User: The target is a predicted GNAT superfamily acetyltransferase from Nakamurella.

Target sequence: MLWSTTQSHPDAARRTIRDPLRAALSPGCVTIPDMTGSKGEHVIEHLEAQRRFRLSVDGAEAAVLDYLERPGVRDVTHTYADPRFRGTGAASELVQRVFDDTRARGLKIVPSCPYIPVWVSRHPDEKDLIAR

Starting minibinder: MDIDDLSKEEQEEFDKIKDYLVREHREGGLSKKELYKKMKEKLKSWKGNPEAALYFFKNWLKFLD

The predicted pose of the binder on its target:
């Protein structure tokens, strides 16, 4: 049983992912998980001690949001997206989760970083969460 | 335009210019239109993506008291 399941092959799902050595043998090509080829697992973590939200795709950090806590608000100071995930919507997905979490906690957003105002212009239903 | 049109370094530089201009607005009584013109002028010599930065600044001004 264990030996036949030796999927000691440590992760069957991961074994369908390209062998790193093989990727190195593909000149001019870096094998990176991308949104178009594999649906990749999206994981959003709220690192409360660091006042940070992080979105990862298959373990690769695709987007990060930093904030400061003040009475009644989250002051969003930085939003970063990894260029390898350009056009995937990772930053937008992360910001949506931040707004949802902030609303659920009865807090407001101060839009100190440059991305939040642009994002809100595209999501006008969320404008009420912006602190004045 | 999207956040990935500005690098981390460009965002940090944008933030410094923004903080300076916000102080001018609050202490010097500059209008939002004057702030936009000043940001546009400061971005003329910028090596980054000034079109994206100006777009972000324009949208950000909508939330400035």
């Amino acid at each position: 049983m264990l030996w036949s399941t030796t999927q000691s092959h440590p992760d069957a799902a991961r074994r369908t992912i390209r062998d790193p050595l093989r990727a190195a043998l593909s000149p001019g090509c870096v094998t990176i998980p991308d949104m178009t080829g594999s649906k990749g697992e999206h994981v959003i973590e709220h690192l409360e001690a660091q006042r940070r939200f992080r979105l990862s795709v298959d373990g690769a950090e695709a987007a990060v949001l930093d904030y400061l806590e003040r009475p009644g608000v989250r002051d969003v100071t930085h939003t970063y997206a990894d260029p390898r995930f350009r056009g995937t919507g990772a930053a937008s997905e992360l910001v949506q989760r931040v707004f949802d979490d902030t609303r659920a906690r009865g807090l407001k957003i101060v839009p100190s970083c440059p991305y939040i105002p642009v994002w809100v212009s595209r999501h006008p239903d969320e404008k009420d969460l912006i602190a004045r | 335009m999207d956040i990935d049109d500005l690098s981390k370094e460009e965002q940090e530089e944008f933030d410094k210019i923004k903080d300076y201009l916000v102080r001018e607005h609050r202490e010097g009584g500059l209008s939002k239109k004057e702030l936009y013109k000043k940001m546009k002028e400061k971005l003329k010599s910028w090596k980054g993506n000034p079109e994206a930065a100006l777009y972000f600044f324009k949208n950000w001004l909508k939330f400035l008291d």

Reply: All structures and binding effects here are computed predictions, not experimental measurements.

User: The first candidate changes the binder's aspartate 2 to asparagine and glutamate 12 to lysine. The starting binder, our parent sequence, cannot be placed reliably on the target, so neither has known contacts. How does recognition change?

Reply: Predicted recognition is about the same, and the parent sequence stays. Removing two negative charges and adding a positive one leaves the placement uncertain.

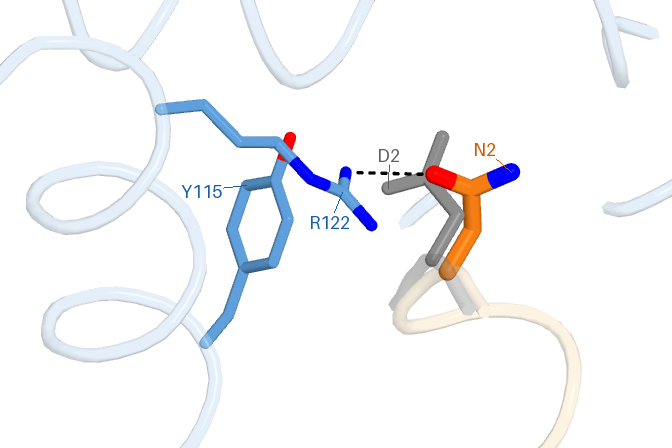
Aspartate 2 to asparagine near the target's Tyr115 and Arg122, with the old side chain gray, the new one orange and target residues blue. In every panel, a dashed line is a polar contact in that particular model; the description keeps to bonds found in a majority of the models.

User: Is binding enhanced by tyrosine 55 to arginine with asparagine 59 to aspartate? Both sit in helix 3, without known partners.

Reply: No, predicted binding is diminished, so both edits are dropped. No dependable contacts emerge to explain why.

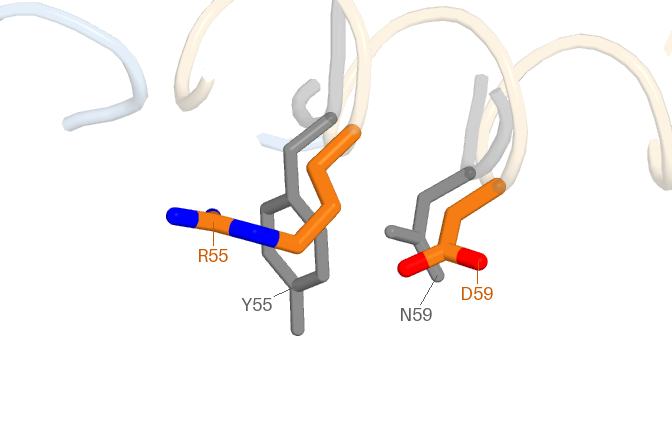
Tyrosine 55 to arginine and asparagine 59 to aspartate, with the old binder overlaid and no target residue near enough to draw.

User: Could isoleucine 3 to methionine boost binding? This residue lies in the N-terminal loop, its contacts unknown.

Reply: No, it is predicted to reduce binding and is not kept. Methionine is longer and more flexible, but the binder still lacks a settled position.

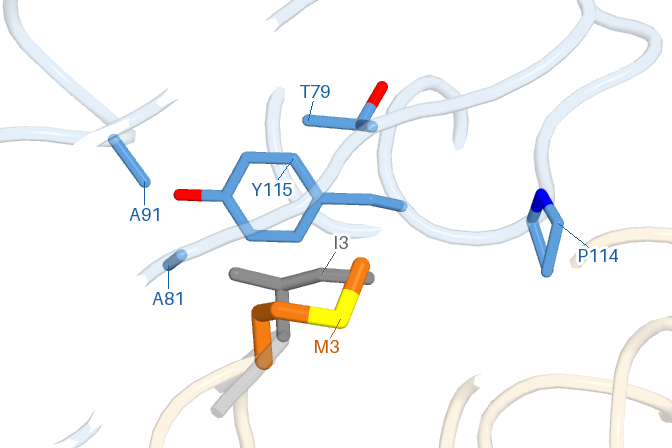
Isoleucine 3 to methionine near the target's Thr79, Ala81 and Tyr115.

User: Which way does affinity shift with glutamate 12 to alanine in helix 1 and phenylalanine 56 to valine in helix 3? Neither has an established partner.

Reply: Downward in the prediction, so the parent sequence stands. Both side chains shrink, but without a credible complex the cause is unclear.

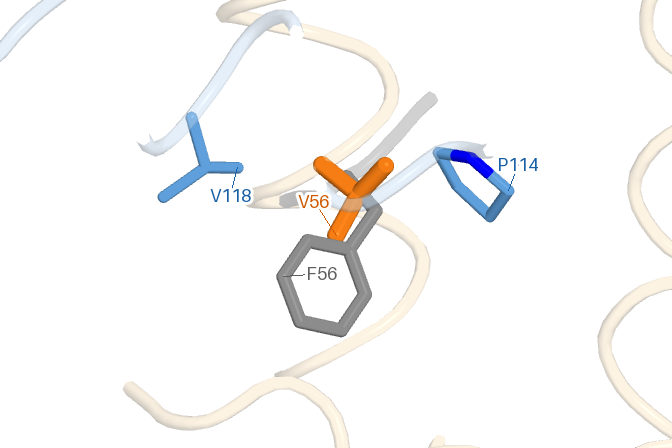
Phenylalanine 56 to valine near the target's Pro114 and Val118.

User: Is phenylalanine 63 to tryptophan deleterious? Its contacts, late in helix 3, are also unknown.

Reply: No, it is predicted to be roughly neutral, and is not adopted. The larger ring leaves the binding position unresolved.

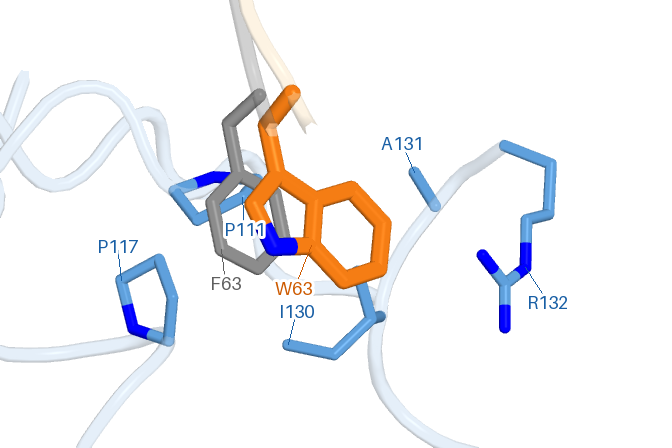
Phenylalanine 63 to tryptophan near the target's Pro111, Pro117 and Ile130, with the old binder overlaid.

User: How does isoleucine 3 to methionine with tyrosine 55 to phenylalanine alter recognition? Neither has defined contacts.

Reply: Predicted recognition worsens, and the pair is discarded. Placement remains uncertain, and since Met3 alone also fares worse, the lost tyrosine hydroxyl need not be responsible.

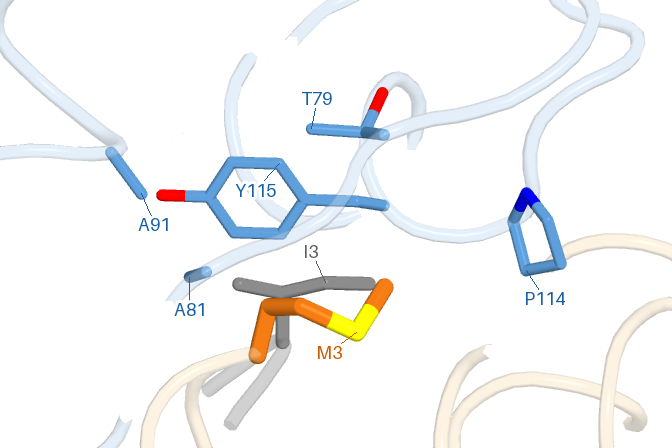
Isoleucine 3 to methionine beside the target's Thr79, Pro114 and Tyr115.

User: Is binding enhanced by aspartate 4 to phenylalanine, at another loop position with no known partner?

Reply: No, computed binding is diminished, so Asp4 stays. This spot may prefer an acid to an oily ring, though no trustworthy contacts confirm it.

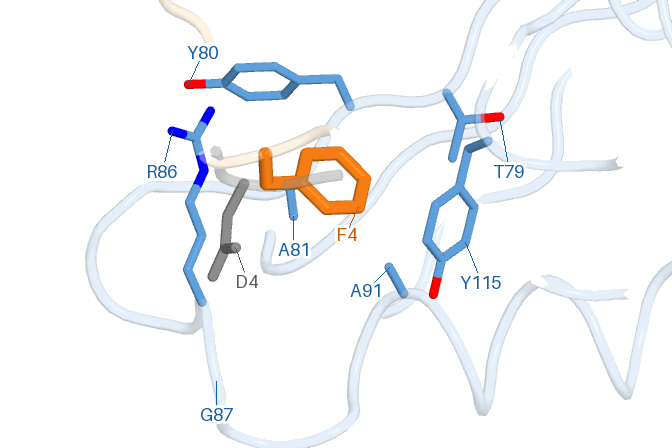
Aspartate 4 to phenylalanine near the target's Ala81, Arg86 and Gly87.

User: Could glutamine 11 to alanine in helix 1, with phenylalanine 56 to methionine, boost binding? Their contacts are undetermined.

Reply: No, binding is expected to fall, and neither is kept. The complex stays ill defined. Both candidates lacking Phe56 fare worse, hinting that its ring matters, but each carries a second edit.

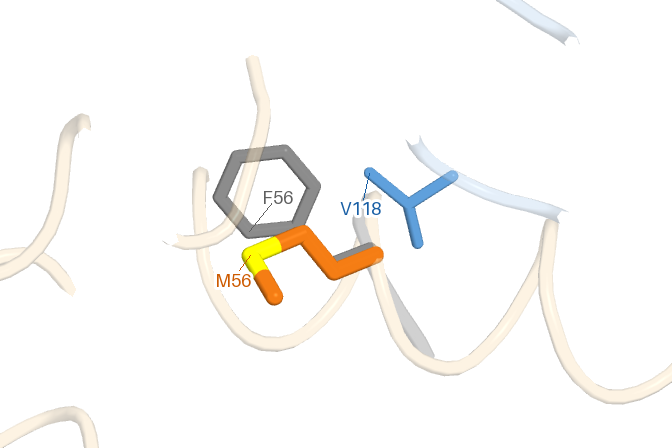
Phenylalanine 56 to methionine near the target's Val118, with the old binder overlaid.

User: Which way does aspartate 2 to glutamate shift affinity? This loop residue has no assigned contacts.

Reply: Neither way; predicted affinity holds about level, and the parent sequence remains. Lengthening the acid by one carbon does not settle the binder.

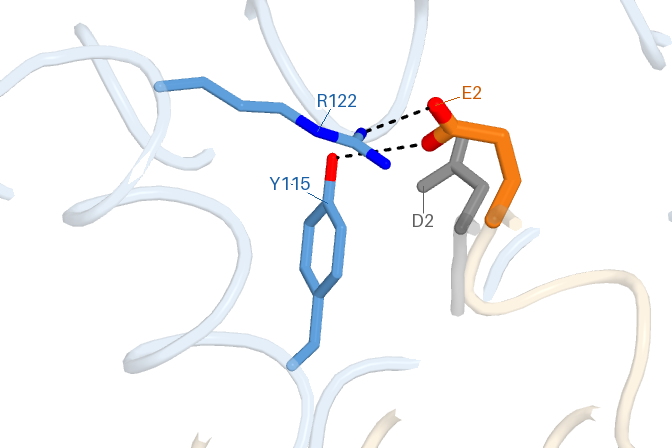
Aspartate 2 to glutamate near the target's Tyr115 and Arg122.

User: Is methionine 1 to proline with phenylalanine 63 to tyrosine deleterious? Neither has known partners.

Reply: No, the pair is predicted to be advantageous and becomes the parent sequence. The binder now docks in a defined position. Pro1 hydrogen-bonds through its backbone to the target's Arg122, while Tyr63 rests against the target's Pro111, Pro117 and Ile130. Proline may stiffen the terminus, and aromatic rings suit proline surfaces, but the credit cannot be divided.

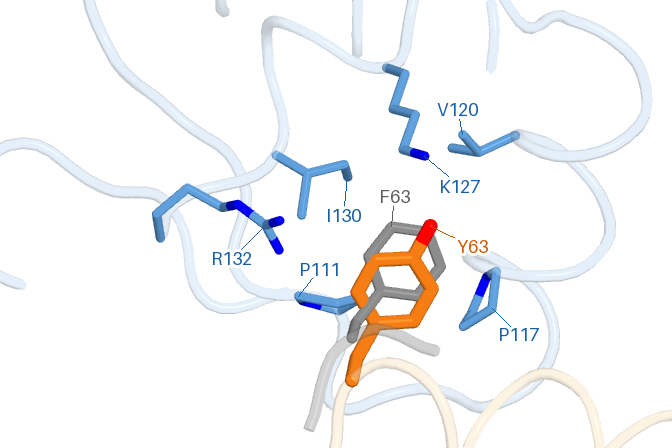
Phenylalanine 63 to tyrosine among the target's Pro111, Pro117 and Ile130.

User: How does phenylalanine 14 to valine with tyrosine 63 to isoleucine alter recognition? Phe14, in helix 1, touches the target's Trp3 and Pro114, and Tyr63 has those three partners.

Reply: Predicted recognition worsens, so both rings stay. The binder loses its defined placement, perhaps because smaller branched side chains cover the target's prolines poorly. Either edit could be responsible.

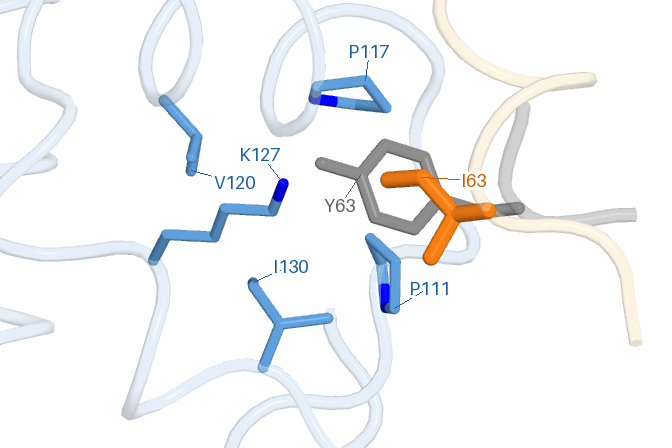
Tyrosine 63 to isoleucine near the target's Pro111, Pro117 and Ile130.

User: Is binding enhanced by aspartate 15 to tyrosine? Asp15, in helix 1, only grazes the target's Leu2 and Pro114.

Reply: Yes, predicted binding is greatly enhanced, making this the parent sequence. Tyr15 lies against the target's His78, Tyr80, Cys113 and Pro114 and hydrogen-bonds to the backbone of Thr79. The ring probably fills space that aspartate leaves empty, while its hydroxyl can pair with the strand.

The binder also shifts. Its Ile3 and Asp4 reach the target's Ala81, giving up a Thr79 contact and a Gly87 backbone hydrogen bond respectively, and its Gln11 meets the target's Tyr80.

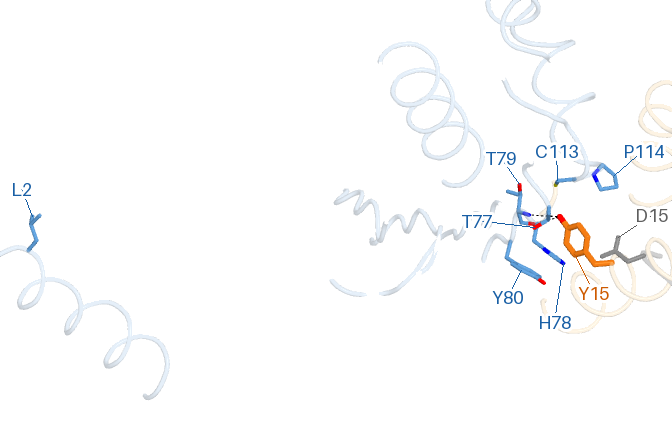
Aspartate 15 to tyrosine among the target's His78, Thr79, Tyr80, Cys113 and Pro114.

User: Could aspartate 2 to phenylalanine with tyrosine 55 to phenylalanine boost binding? Asp2 hydrogen-bonds to the target's Tyr115, and Tyr55 leans on its Val118.

Reply: No, predicted binding falls sharply, and both are rejected. Phe2 touches Val118 instead, and Phe55 has no lasting partner. The binder's helix 1 gains contacts with the target's Thr77 to Thr79, but Pro1, Asp4 and Tyr15 let go of the target's Arg122, Ala81 and Pro114 respectively. Losing Asp2's hydrogen bond may loosen the loop, though Phe55 could also contribute.

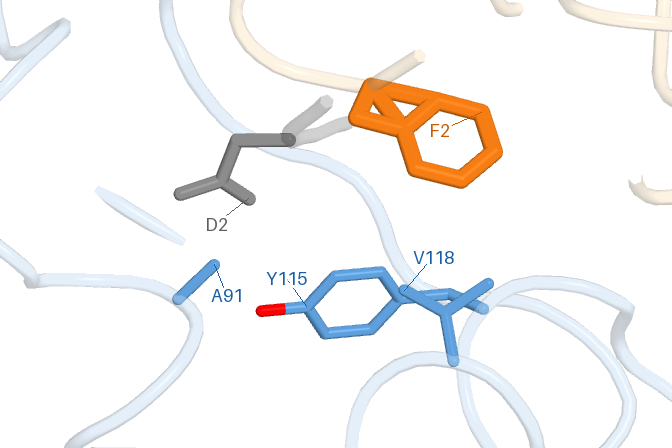
Aspartate 2 to phenylalanine near the target's Ala91, Tyr115 and Val118.

User: Which way does affinity shift with leucine 6 to methionine and tyrosine 15 to leucine? Leu6, in the loop, brushes the target's Pro83, while Tyr15 occupies the site around His78 and Tyr80.

Reply: Steeply downward in the prediction, so the parent sequence is retained. Met6 finds no stable partner, and Leu15 only skims the target's His78. The binder's Asn59 gains the target's Pro117, but Ile3 and Asp4 leave Ala81, and Phe56 leaves Tyr115. Given what Tyr15 achieves as a single edit, losing its ring and hydroxyl is the likelier cause.

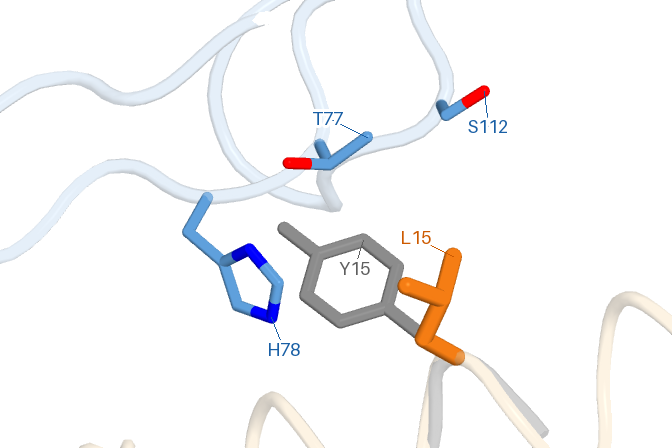
Tyrosine 15 to leucine near the target's Thr77, His78 and Ser112, with the old binder overlaid.

User: Is tyrosine 55 to phenylalanine with asparagine 59 to aspartate deleterious? Both contact the target's Val118.

Reply: Yes, it is predicted to be strongly deleterious and is dropped. Phe55 keeps that contact, but Asp59 scarcely does. The binder's Tyr15 trades packing against the target's Pro114 for Thr79, Lys18 moves its hydrogen bond from the Ser112 backbone to Thr77's, Phe57 gains Pro114, and Ile3 loses Ala81. A charge beside nonpolar Val118 may be costly, but every candidate with Phe55 also fares worse, so the blame is uncertain.

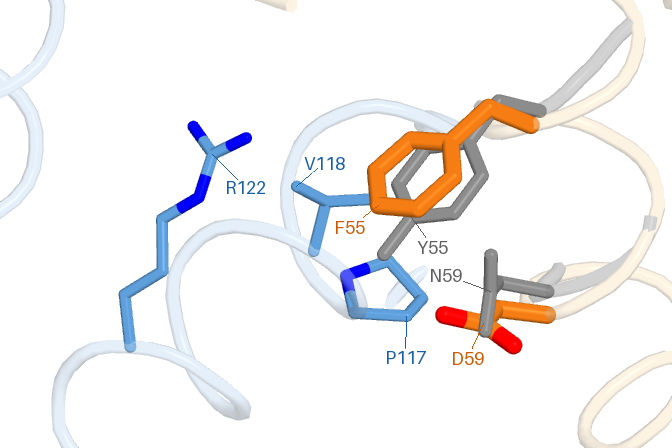
Tyrosine 55 to phenylalanine and asparagine 59 to aspartate near the target's Pro117, Val118 and Arg122.

User: How does isoleucine 3 to methionine with aspartate 4 to glutamate alter recognition? Ile3 touches the target's Ala81 and Tyr115, and Asp4 touches its Ala81 and Arg86.

Reply: Predicted recognition improves, and the pair enters the parent sequence. Met3 lies against the target's Thr79 and Tyr115. Glu4 keeps both partners, adds Ala91, and hydrogen-bonds through its own backbone to Arg86 and to the backbones of Ala90 and Ala91. The binder's Asp2 gains a salt bridge with the target's Arg122, while Tyr15 loses Pro114.

The longer acid plausibly reaches free backbone NH groups at the start of a target helix. Met3 alone fares worse in the starting binder, but neither edit is isolated in this background.

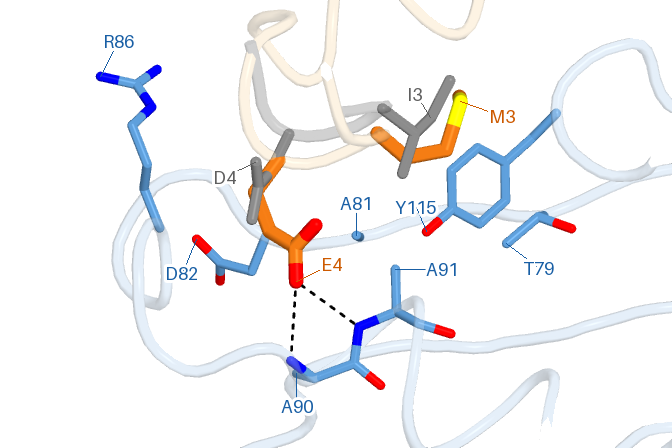
Isoleucine 3 to methionine and aspartate 4 to glutamate among the target's Thr79, Arg86, Ala90, Ala91 and Tyr115.

User: Which design is best overall?

Reply: The one combining Pro1, Met3, Glu4, Tyr15 and Tyr63, which has a confidently modelled interface and is predicted to bind far better than the start.

Final sequence: PDMEDLSKEEQEEFYKIKDYLVREHREGGLSKKELYKKMKEKLKSWKGNPEAALYFFKNWLKYLD

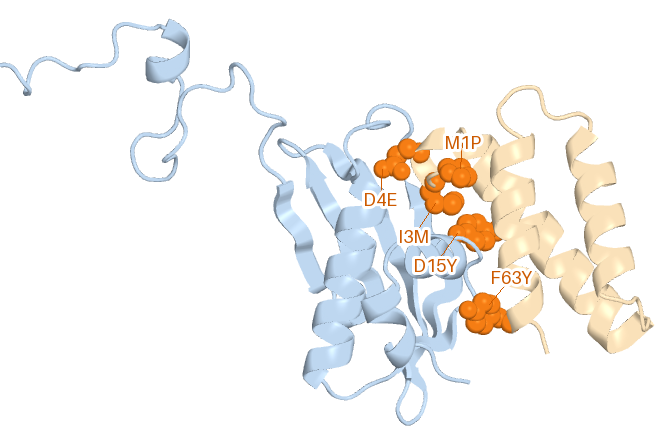
The whole final complex, with the target pale blue, the binder pale orange and side chains that differ from the start as orange spheres.

User: What does this target want from a binder?

Reply: The predictions most clearly favor tyrosine at binder position 15, with a ring against the target's His78, Tyr80 and Cys113 and a hydrogen bond to the Thr79 backbone. They also favor aromatic cover for the target's prolines and nearby Val118, supplied by the binder's Phe14, Tyr55, Phe56, Trp60 and Tyr63, with neutral Asn59 alongside.

In the binder's N-terminal loop, they favor Pro1 and nonpolar Met3 amid acids: Asp2 for the target's Tyr115 and Arg122, Glu4 for the backbone of Ala90 and Ala91, and Asp5 for Arg86.

They disfavor phenylalanine at binder position 4 and, on evidence from paired edits only, phenylalanine at 2, aspartate at 59, replacing Tyr55, and aliphatic side chains at 14, 15, 56 or 63.